Side-chain swaps in a minibinder for a UspA domain protein

The target is a UspA domain-containing protein from Betaproteobacteria.

Target sequence: MFKHILIPTDGSAVANKAVKAGIQLAKALGAKVTGYYAVEPMRPHVYGEGHMITNSQMVKAWEERAREYGERQLEILAKSAKAAGVPFNALVTVAETPYEGIIEATKQQKCDAIFMASHGRSGLQGLIMGSVTHKVLAHSTLPVLVYR

Starting minibinder: SVKTFPLPLEMPGYELNVKLKNKKQVRLMKKLYKKMMKKVRKVQKKNGGEPTKEQMEALLVEMLKELPEVLAQ

This is the structural model for those sequences.
């Protein structure tokens, strides 16, 4: 029996629809869910007189706002999981790329499957597969269920 | 030798991708797939047409309940 499914979101309607579908699947399987949001690091810039625009205080502030956004998205989905009677854990991490964050979260949380949308916020709806999803499929050793 | 088999199983709205690490997993996965296709055909015959969304989701759940045992081999 699958016991723990990782379901990532980027906050888009497409991804959040997939999370809701994945919660219903987890209910049918008797599995718990980790909802995951990856924060991409802010890249520093060097301007003019040799000082960086993105100092440690600016990086921290940006990361905190990005974390707050991810937490709000996951809270909405946690309410859906609670209503369905599915145990739900929210996880937000800073990751160099979303797909690396997803893979690492499955290891950290000891997930045994991934359920994810075919594409996210940056994908055109006509594309067959988004770049994050494609890379997860290429790099995951876990079963991946892709929702369209 | 170990082989990876990404087996996409397309059901309406879903794709399943699985990597299989050895010949025993491949053999058991093929057996599971044949079992699931037999159930799909039985539902098609009962309906006189394609399975409903709810029927396909139930079949997907049945398959996913058996999949971890295949992958444990």
């Amino acid at each position: 029996m699958f016991k723990h499914i990782l379901i990532p979101t980027d906050g888009s309607a497409v991804a959040n629809k997939a999370v809701k579908a994945g919660i219903q699947l987890a209910k049918a399987l008797g599995a718990k869910v980790t909802g995951y949001y990856a924060v991409e690091p802010m890249r520093p810039h060097v301007y003019g007189e040799g000082h960086m625009i993105t100092n440690s205080q600016m990086v921290k502030a940006w990361e905190e706002r990005a974390r707050e956004y991810g937490e709000r998205q996951l809270e909405i989905l946690a309410k859906s999981a609670k209503a369905a009677g599915v145990p739900f854990n929210a996880l937000v991490t800073v990751a160099e790329t979303p797909y690396e964050g997803i893979i690492e979260a499955t290891k950290q949380q000891k997930c045994d499957a991934i359920f994810m949308a075919s594409h996210g916020r940056s994908g055109l709806q006509g594309l067959i597969m988004g770049s994050v999803t494609h890379k997860v499929l290429a790099h995951s050793t876990l079963p991946v269920l892709v929702y369209r | 030798s170990v082989k990876t088999f990404p087996l996409p199983l397309e059901m309406p709205g879903y794709e399943l991708n699985v990597k299989l690490k050895n010949k025993k997993q491949v053999r058991l996965m093929k057996k599971l797939y044949k079992k699931m296709m037999k159930k799909v055909r039985k539902v098609q015959k009962k309906n006189g047409g394609e399975p409903t969304k709810e029927q396909m989701e139930a079949l997907l759940v049945e398959m996913l309940k058996e999949l971890p045992e295949v992958l444990a081999q």

Nothing here is measured: all structures and effects on binding come from computational prediction.

In the first trial, do the binder swaps G13->W and N17->M reduce binding to the target? Yes, they are predicted to reduce it, so the starting design remains the parent sequence, the best so far. Position 13, in a loop, keeps its backbone hydrogen bond to target R148, and the tryptophan adds packing against target Y147. Position 17, on the binder's second strand, still touches target L137 and bonds to the backbone of V144. These contacts do not explain the decline, and either swap could be responsible.

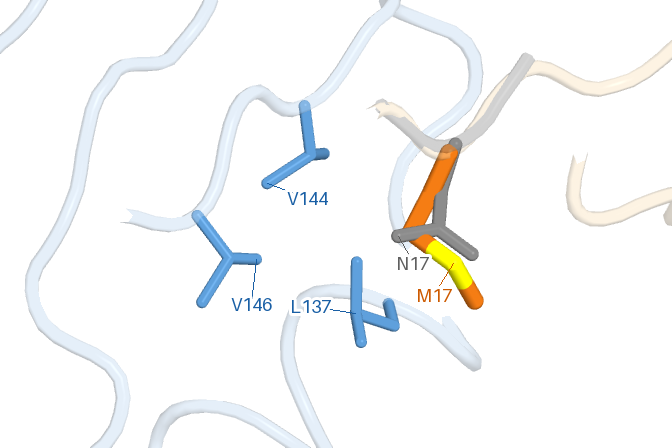
N17->M near target L137, V144 and V146, with the old side chain gray, the new one orange and the target's residues blue. Here and below, any dashes link polar atoms that lie close in one sampled model; the text goes by what most predictions agree on, which may be fewer bonds.

How should a variant with L64->M and P68->L, both in the binder's second helix, rank against the parent sequence? Above it in predicted binding, so both swaps carry forward. L64 lay against target F2, L25 and L29, whereas methionine touches only F2. Position 68 stays against target M1 and F2. Binder V61 picks up target L29, and binder L71 loses target P143. Removing a proline may steady the helix, but neither swap is tested alone.

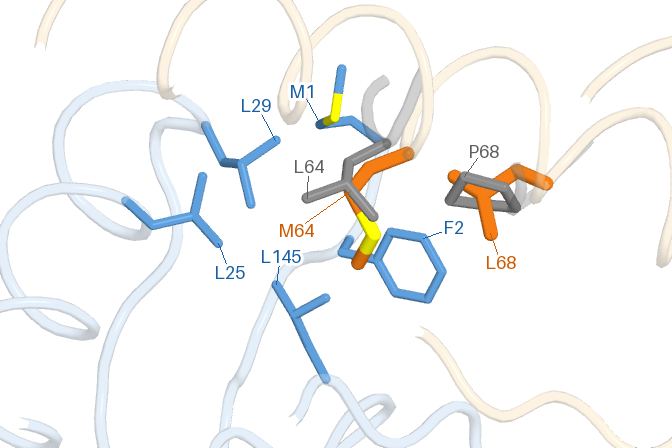
L64->M and P68->L with target M1, F2, L25, L29 and L145.

How do Y14->W and L16->E, on the binder's second strand, change affinity? They probably lower it sharply, and the parent sequence stays. Y14 rested on target F115, L145 and Y147, and L16 on L145, but the variant cannot be placed reliably on the target. A charge against this hydrophobic surface could be costly, as could the larger ring.

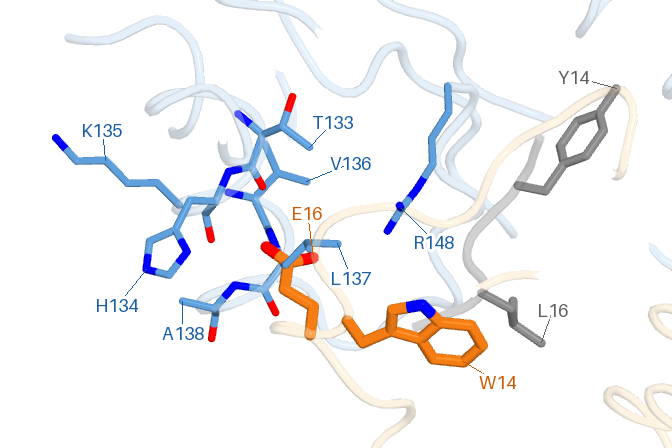
Y14->W and L16->E, laid onto the earlier design's pose, with target residues T133 to A138 and R148.

Should we worry that L16->F alone might wreck binding? Yes, binding is predicted to worsen greatly, and the swap is dropped. Phenylalanine touches target L145 as leucine did, and binder M64 gains target L29. No lost contact accounts for the result, though a broad, rigid ring may fit poorly where the strands meet.

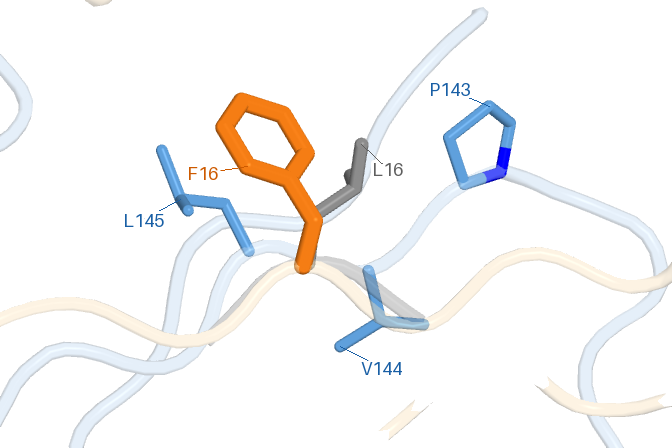
L16->F beside target P143, V144 and L145.

Does M64->V reduce binding? Yes, by a large predicted margin, so methionine stays. Valine keeps target F2 and adds L29, but binder K65 loses target M1, binder L67 loses target P143, and binder K19 loses its hydrogen bond to target L137. Valine may be too short to seat the helix in the same way.

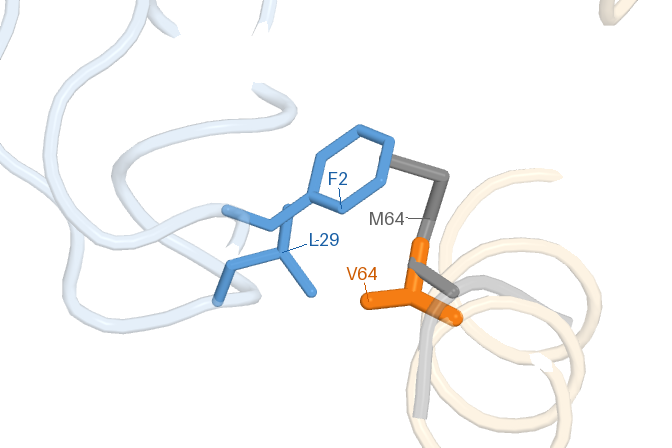
M64->V with target F2 and L29.

Where should L16->V rank against the parent sequence? Far below it in predicted binding, and it is set aside. Valine still reaches target L145, while binder Y14 loses that residue and binder M64 gains it. Binder V18 also meets target P143. Since both a smaller and a larger hydrophobic residue fare badly, position 16 appears to need leucine's particular shape.

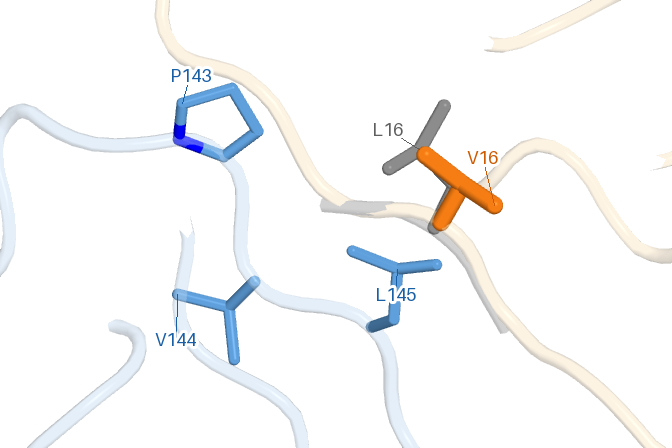
L16->V beside target P143, V144 and L145.

What do E57->H and L71->A, in the binder's second helix, do to affinity? They probably lower it a great deal, and neither is kept. E57 only grazed target Q24 and L25, whereas histidine packs against both and hydrogen bonds to their backbone. Alanine gives up L71's faint contact with target P143, and binder K65 gains target L29. The added contacts bring no net benefit, though the cost cannot be assigned to one swap.

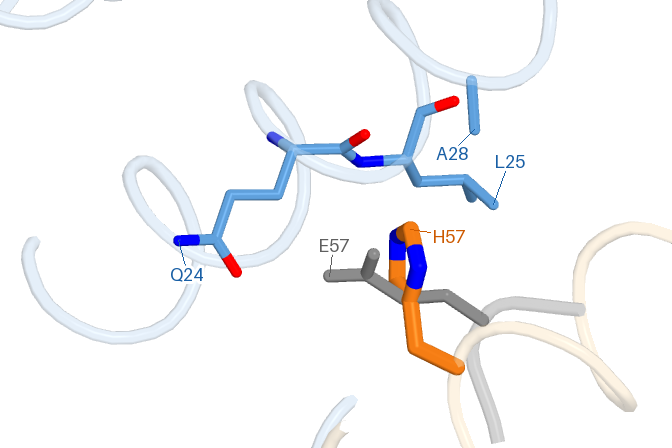
E57->H near target Q24, L25 and A28.

Is there reason to fear that V61->L will harm binding? Yes, binding is predicted to worsen, so valine remains. From the binder's second helix, V61 touches A28 and L29 on a target helix, while leucine keeps only L29. A compact side chain may nestle better against the small alanine.

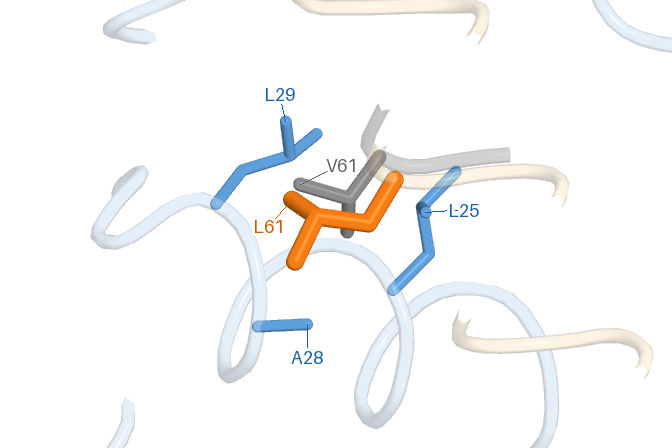
V61->L facing target L25, A28 and L29.

Do E10->W and K19->Q weaken binding? Yes, the predicted loss is large, and the parent sequence stands. E10, on the binder's first strand, brushed target R148, and tryptophan makes no lasting contact. K19, on the second strand, hydrogen bonds to the backbone of target L137 and S140, but glutamine keeps only S140. Binder V18 and L71 gain target P143. The missing bond may matter, although two swaps are involved.

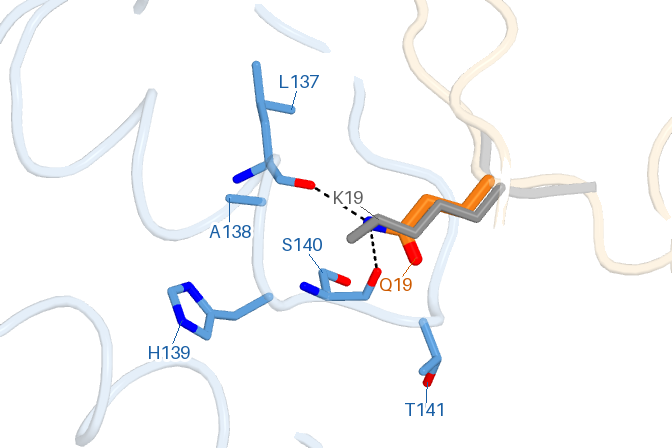
K19->Q with target residues L137 to T141.

How should K19->S alone rank? Below the parent sequence in predicted binding, so lysine stays. Serine loses both hydrogen bonds and only skims target S140 and T141, while binder M64 gains target L29. Lysine reaches the end of a target helix, where exposed backbone carbonyls welcome a positive charge. Its length and charge both probably help.

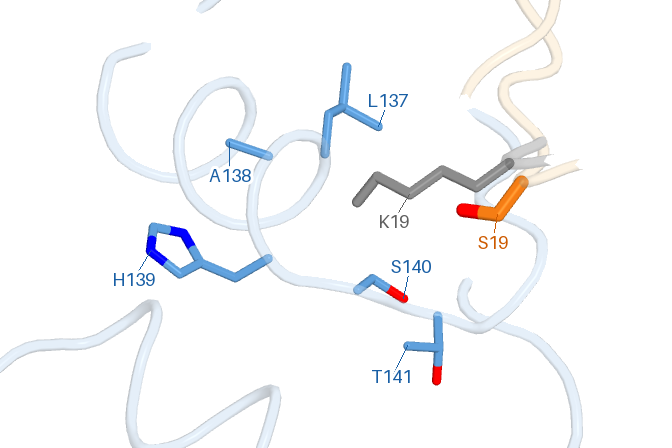
K19->S with target residues L137 to T141.

How do E10->D and K19->N affect affinity? They probably cut it severely, and both are discarded. Aspartate loses the light touch on target R148, and asparagine bonds to target S140 but not L137. Binder M64 again gains target L29. Both paired changes at 10 and 19 fare worse than serine alone, so position 10 may share the cost.

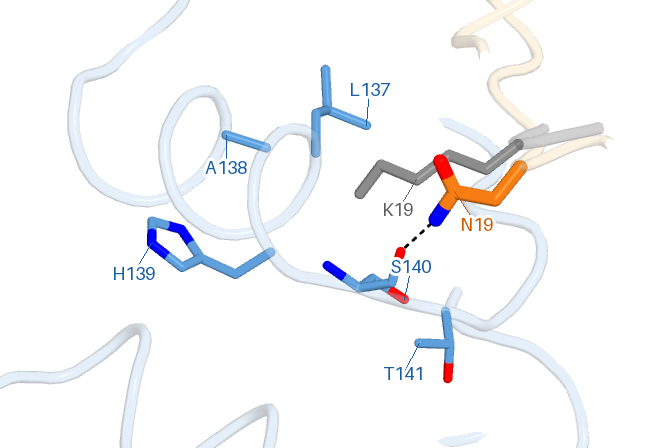
K19->N with target residues L137 to T141.

Should we worry about what E15->V does to binding? No, it is predicted to enhance it, and the variant becomes the parent sequence. E15, on the binder's second strand, formed a salt bridge with target R148. Valine packs against that arginine instead and preserves the backbone hydrogen bond to target V146. Valine favors strand geometry, which may be worth more than an exposed salt bridge that competes with water.

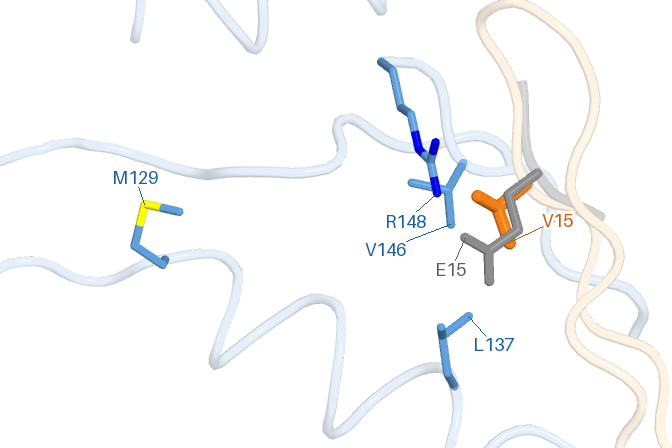
E15->V among target M129, L137, V146 and R148.

Does V61->F reduce binding? Yes, heavily according to the prediction, and it is not adopted. The ring retains target A28 and L29 and adds M1, while binder V18 gains target P143. The contacts alone do not explain the loss, but together with the leucine result it suggests little room between these helices.

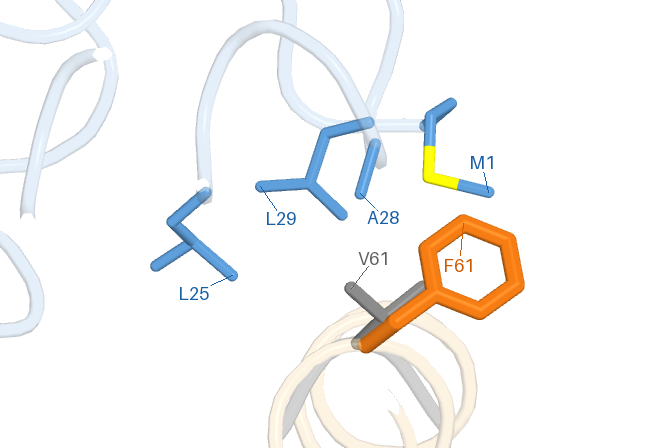
V61->F with target M1, L25, A28 and L29.

Where does Y14->H belong relative to the parent sequence? Far below it in predicted binding, so tyrosine remains. Histidine touches the same target residues, F115, L145 and Y147, and binder V18 gains target P143. However, binder L16 loses target L145, and binder K19 loses its bond to target L137. The smaller ring may unsettle the rest of the strand.

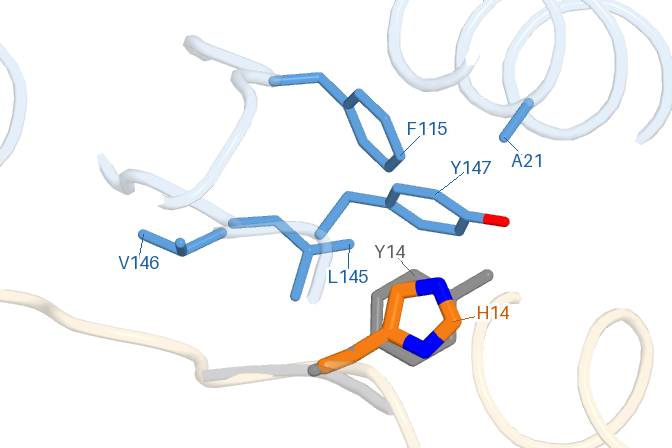
Y14->H with target A21, F115, L145, V146 and Y147.

How do P8->T and L68->S change affinity? They probably raise it, and both enter the parent sequence. Position 8, on the binder's first strand, has no stable target contact before or after. Serine retains leucine's packing on target M1 and F2 and adds a hydrogen bond to the M1 backbone. Target L29 trades binder V61 for M64 and K65, and binder V18 gains target P143. The new bond may help, but so may removing a proline from a strand.

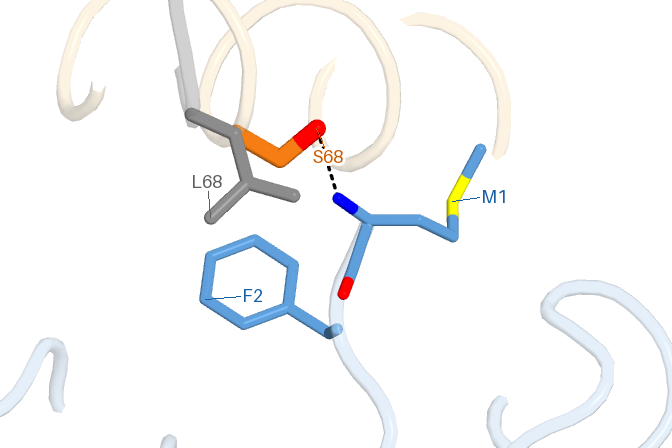
L68->S beside target M1 and F2.

Might V18->I and M64->I spoil binding? No, predicted binding is about the same, and the parent sequence is retained. Position 18, on the binder's second strand, stays against target P143. Isoleucine at 64 keeps target F2 and L29 and adds L25. Nearby contacts shuffle, with binder V61 moving from target A28 to L29 and binder L67 losing target P143. Isoleucine may supply bulk that valine lacked at 64, although the surrounding sequence also differs.

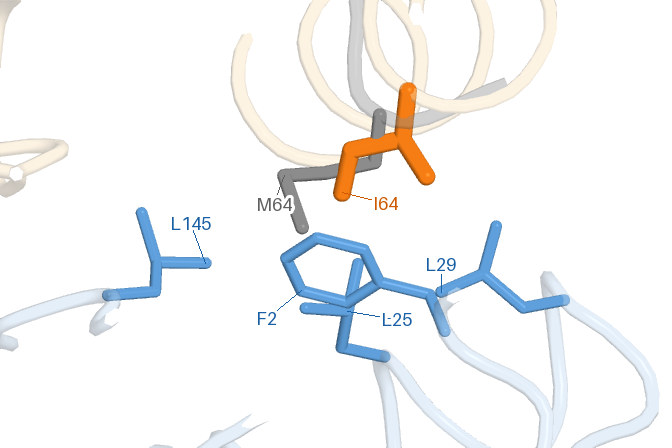
M64->I with target F2, L25, L29 and L145.

Does L16->K weaken binding? Yes, the predicted drop is steep, and leucine stays. Lysine leaves target L145 for M129 and L137 and forms a backbone hydrogen bond with V144. The binder shifts: G13 loses its bond to target R148, and Y14 leaves target F115 and L145 while bonding to V146. The strand seems to slip out of register, perhaps to avoid burying the charge.

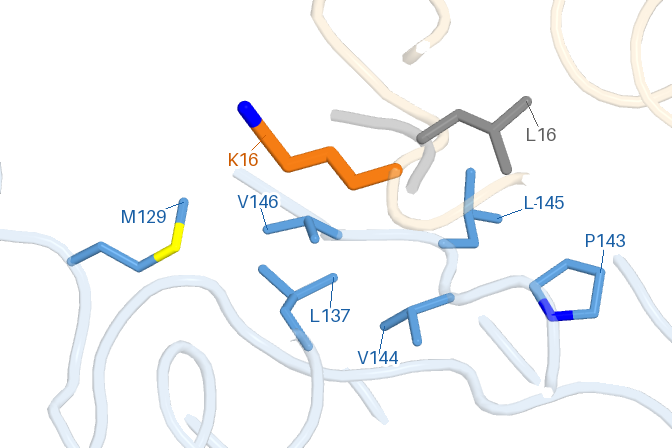
L16->K with target M129, L137 and P143 to V146.

How should L67->M with L71->E rank? Level with the parent sequence in predicted binding, so neither carries forward. Both leucines, late in the binder's second helix, touched target F2 and P143. Methionine keeps only F2, and glutamate moves to target M1. Binder S68 loses target F2, while binder E57, V61 and M64 gain target Q24, L29 and L25 respectively. These gains may offset the losses.

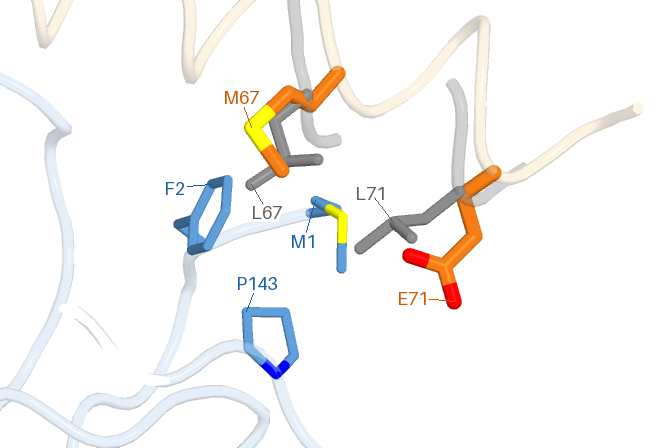
L67->M and L71->E with target M1, F2 and P143.

What does Y14->R do to affinity? It probably leaves it about unchanged, and the parent sequence stands. Arginine keeps target Y147 but loses F115 and L145, and binder K19 loses a bond to target A138. Its long, flat-tipped side chain may lie usefully against Y147, but the contacts do not explain why it is tolerated when histidine is not.

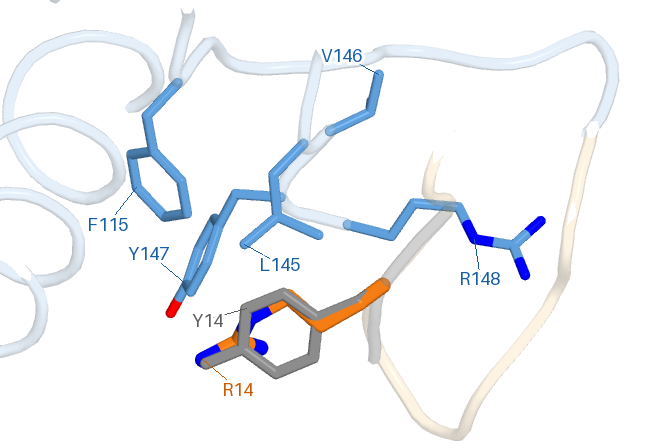
Y14->R with target F115 and L145 to R148.

The best design carries P8->T, E15->V, L64->M and P68->S, the last by way of leucine. It is predicted to bind far better than the starting design, with a confidently modelled interface.

Final minibinder: SVKTFPLTLEMPGYVLNVKLKNKKQVRLMKKLYKKMMKKVRKVQKKNGGEPTKEQMEALLVEMMKELSEVLAQ

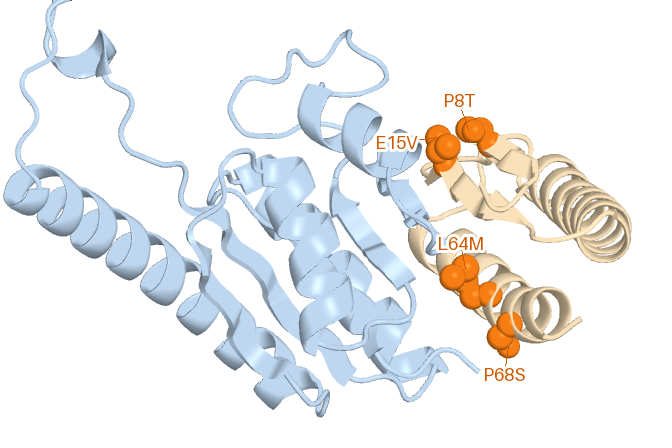
The whole final complex, with the target pale blue, the binder pale orange and side chains that differ from the start as orange spheres.

The predictions favor a binder that pairs with the target's strand, using backbone hydrogen bonds from binder positions 13, 15 and 17 to target R148, V146 and V144. Along it, they favor tyrosine or arginine at 14, valine over glutamate at 15, leucine at 16 against target L145, and lysine at 19 reaching the backbone of target L137, A138 and S140.

On the binder's helix, they favor compact valine at 61 against target A28 and a medium-sized hydrophobic residue such as methionine at 64 against target F2 and L29. Serine at 68 bonds to target M1, though its benefit is seen only alongside P8->T. Positions 67 and 71 appear more tolerant. The changes to avoid, by these predictions, are histidine at 14, a charge or a different size at 16, shorter neutral residues at 19, extra bulk at 61 and valine at 64, even when they add contacts.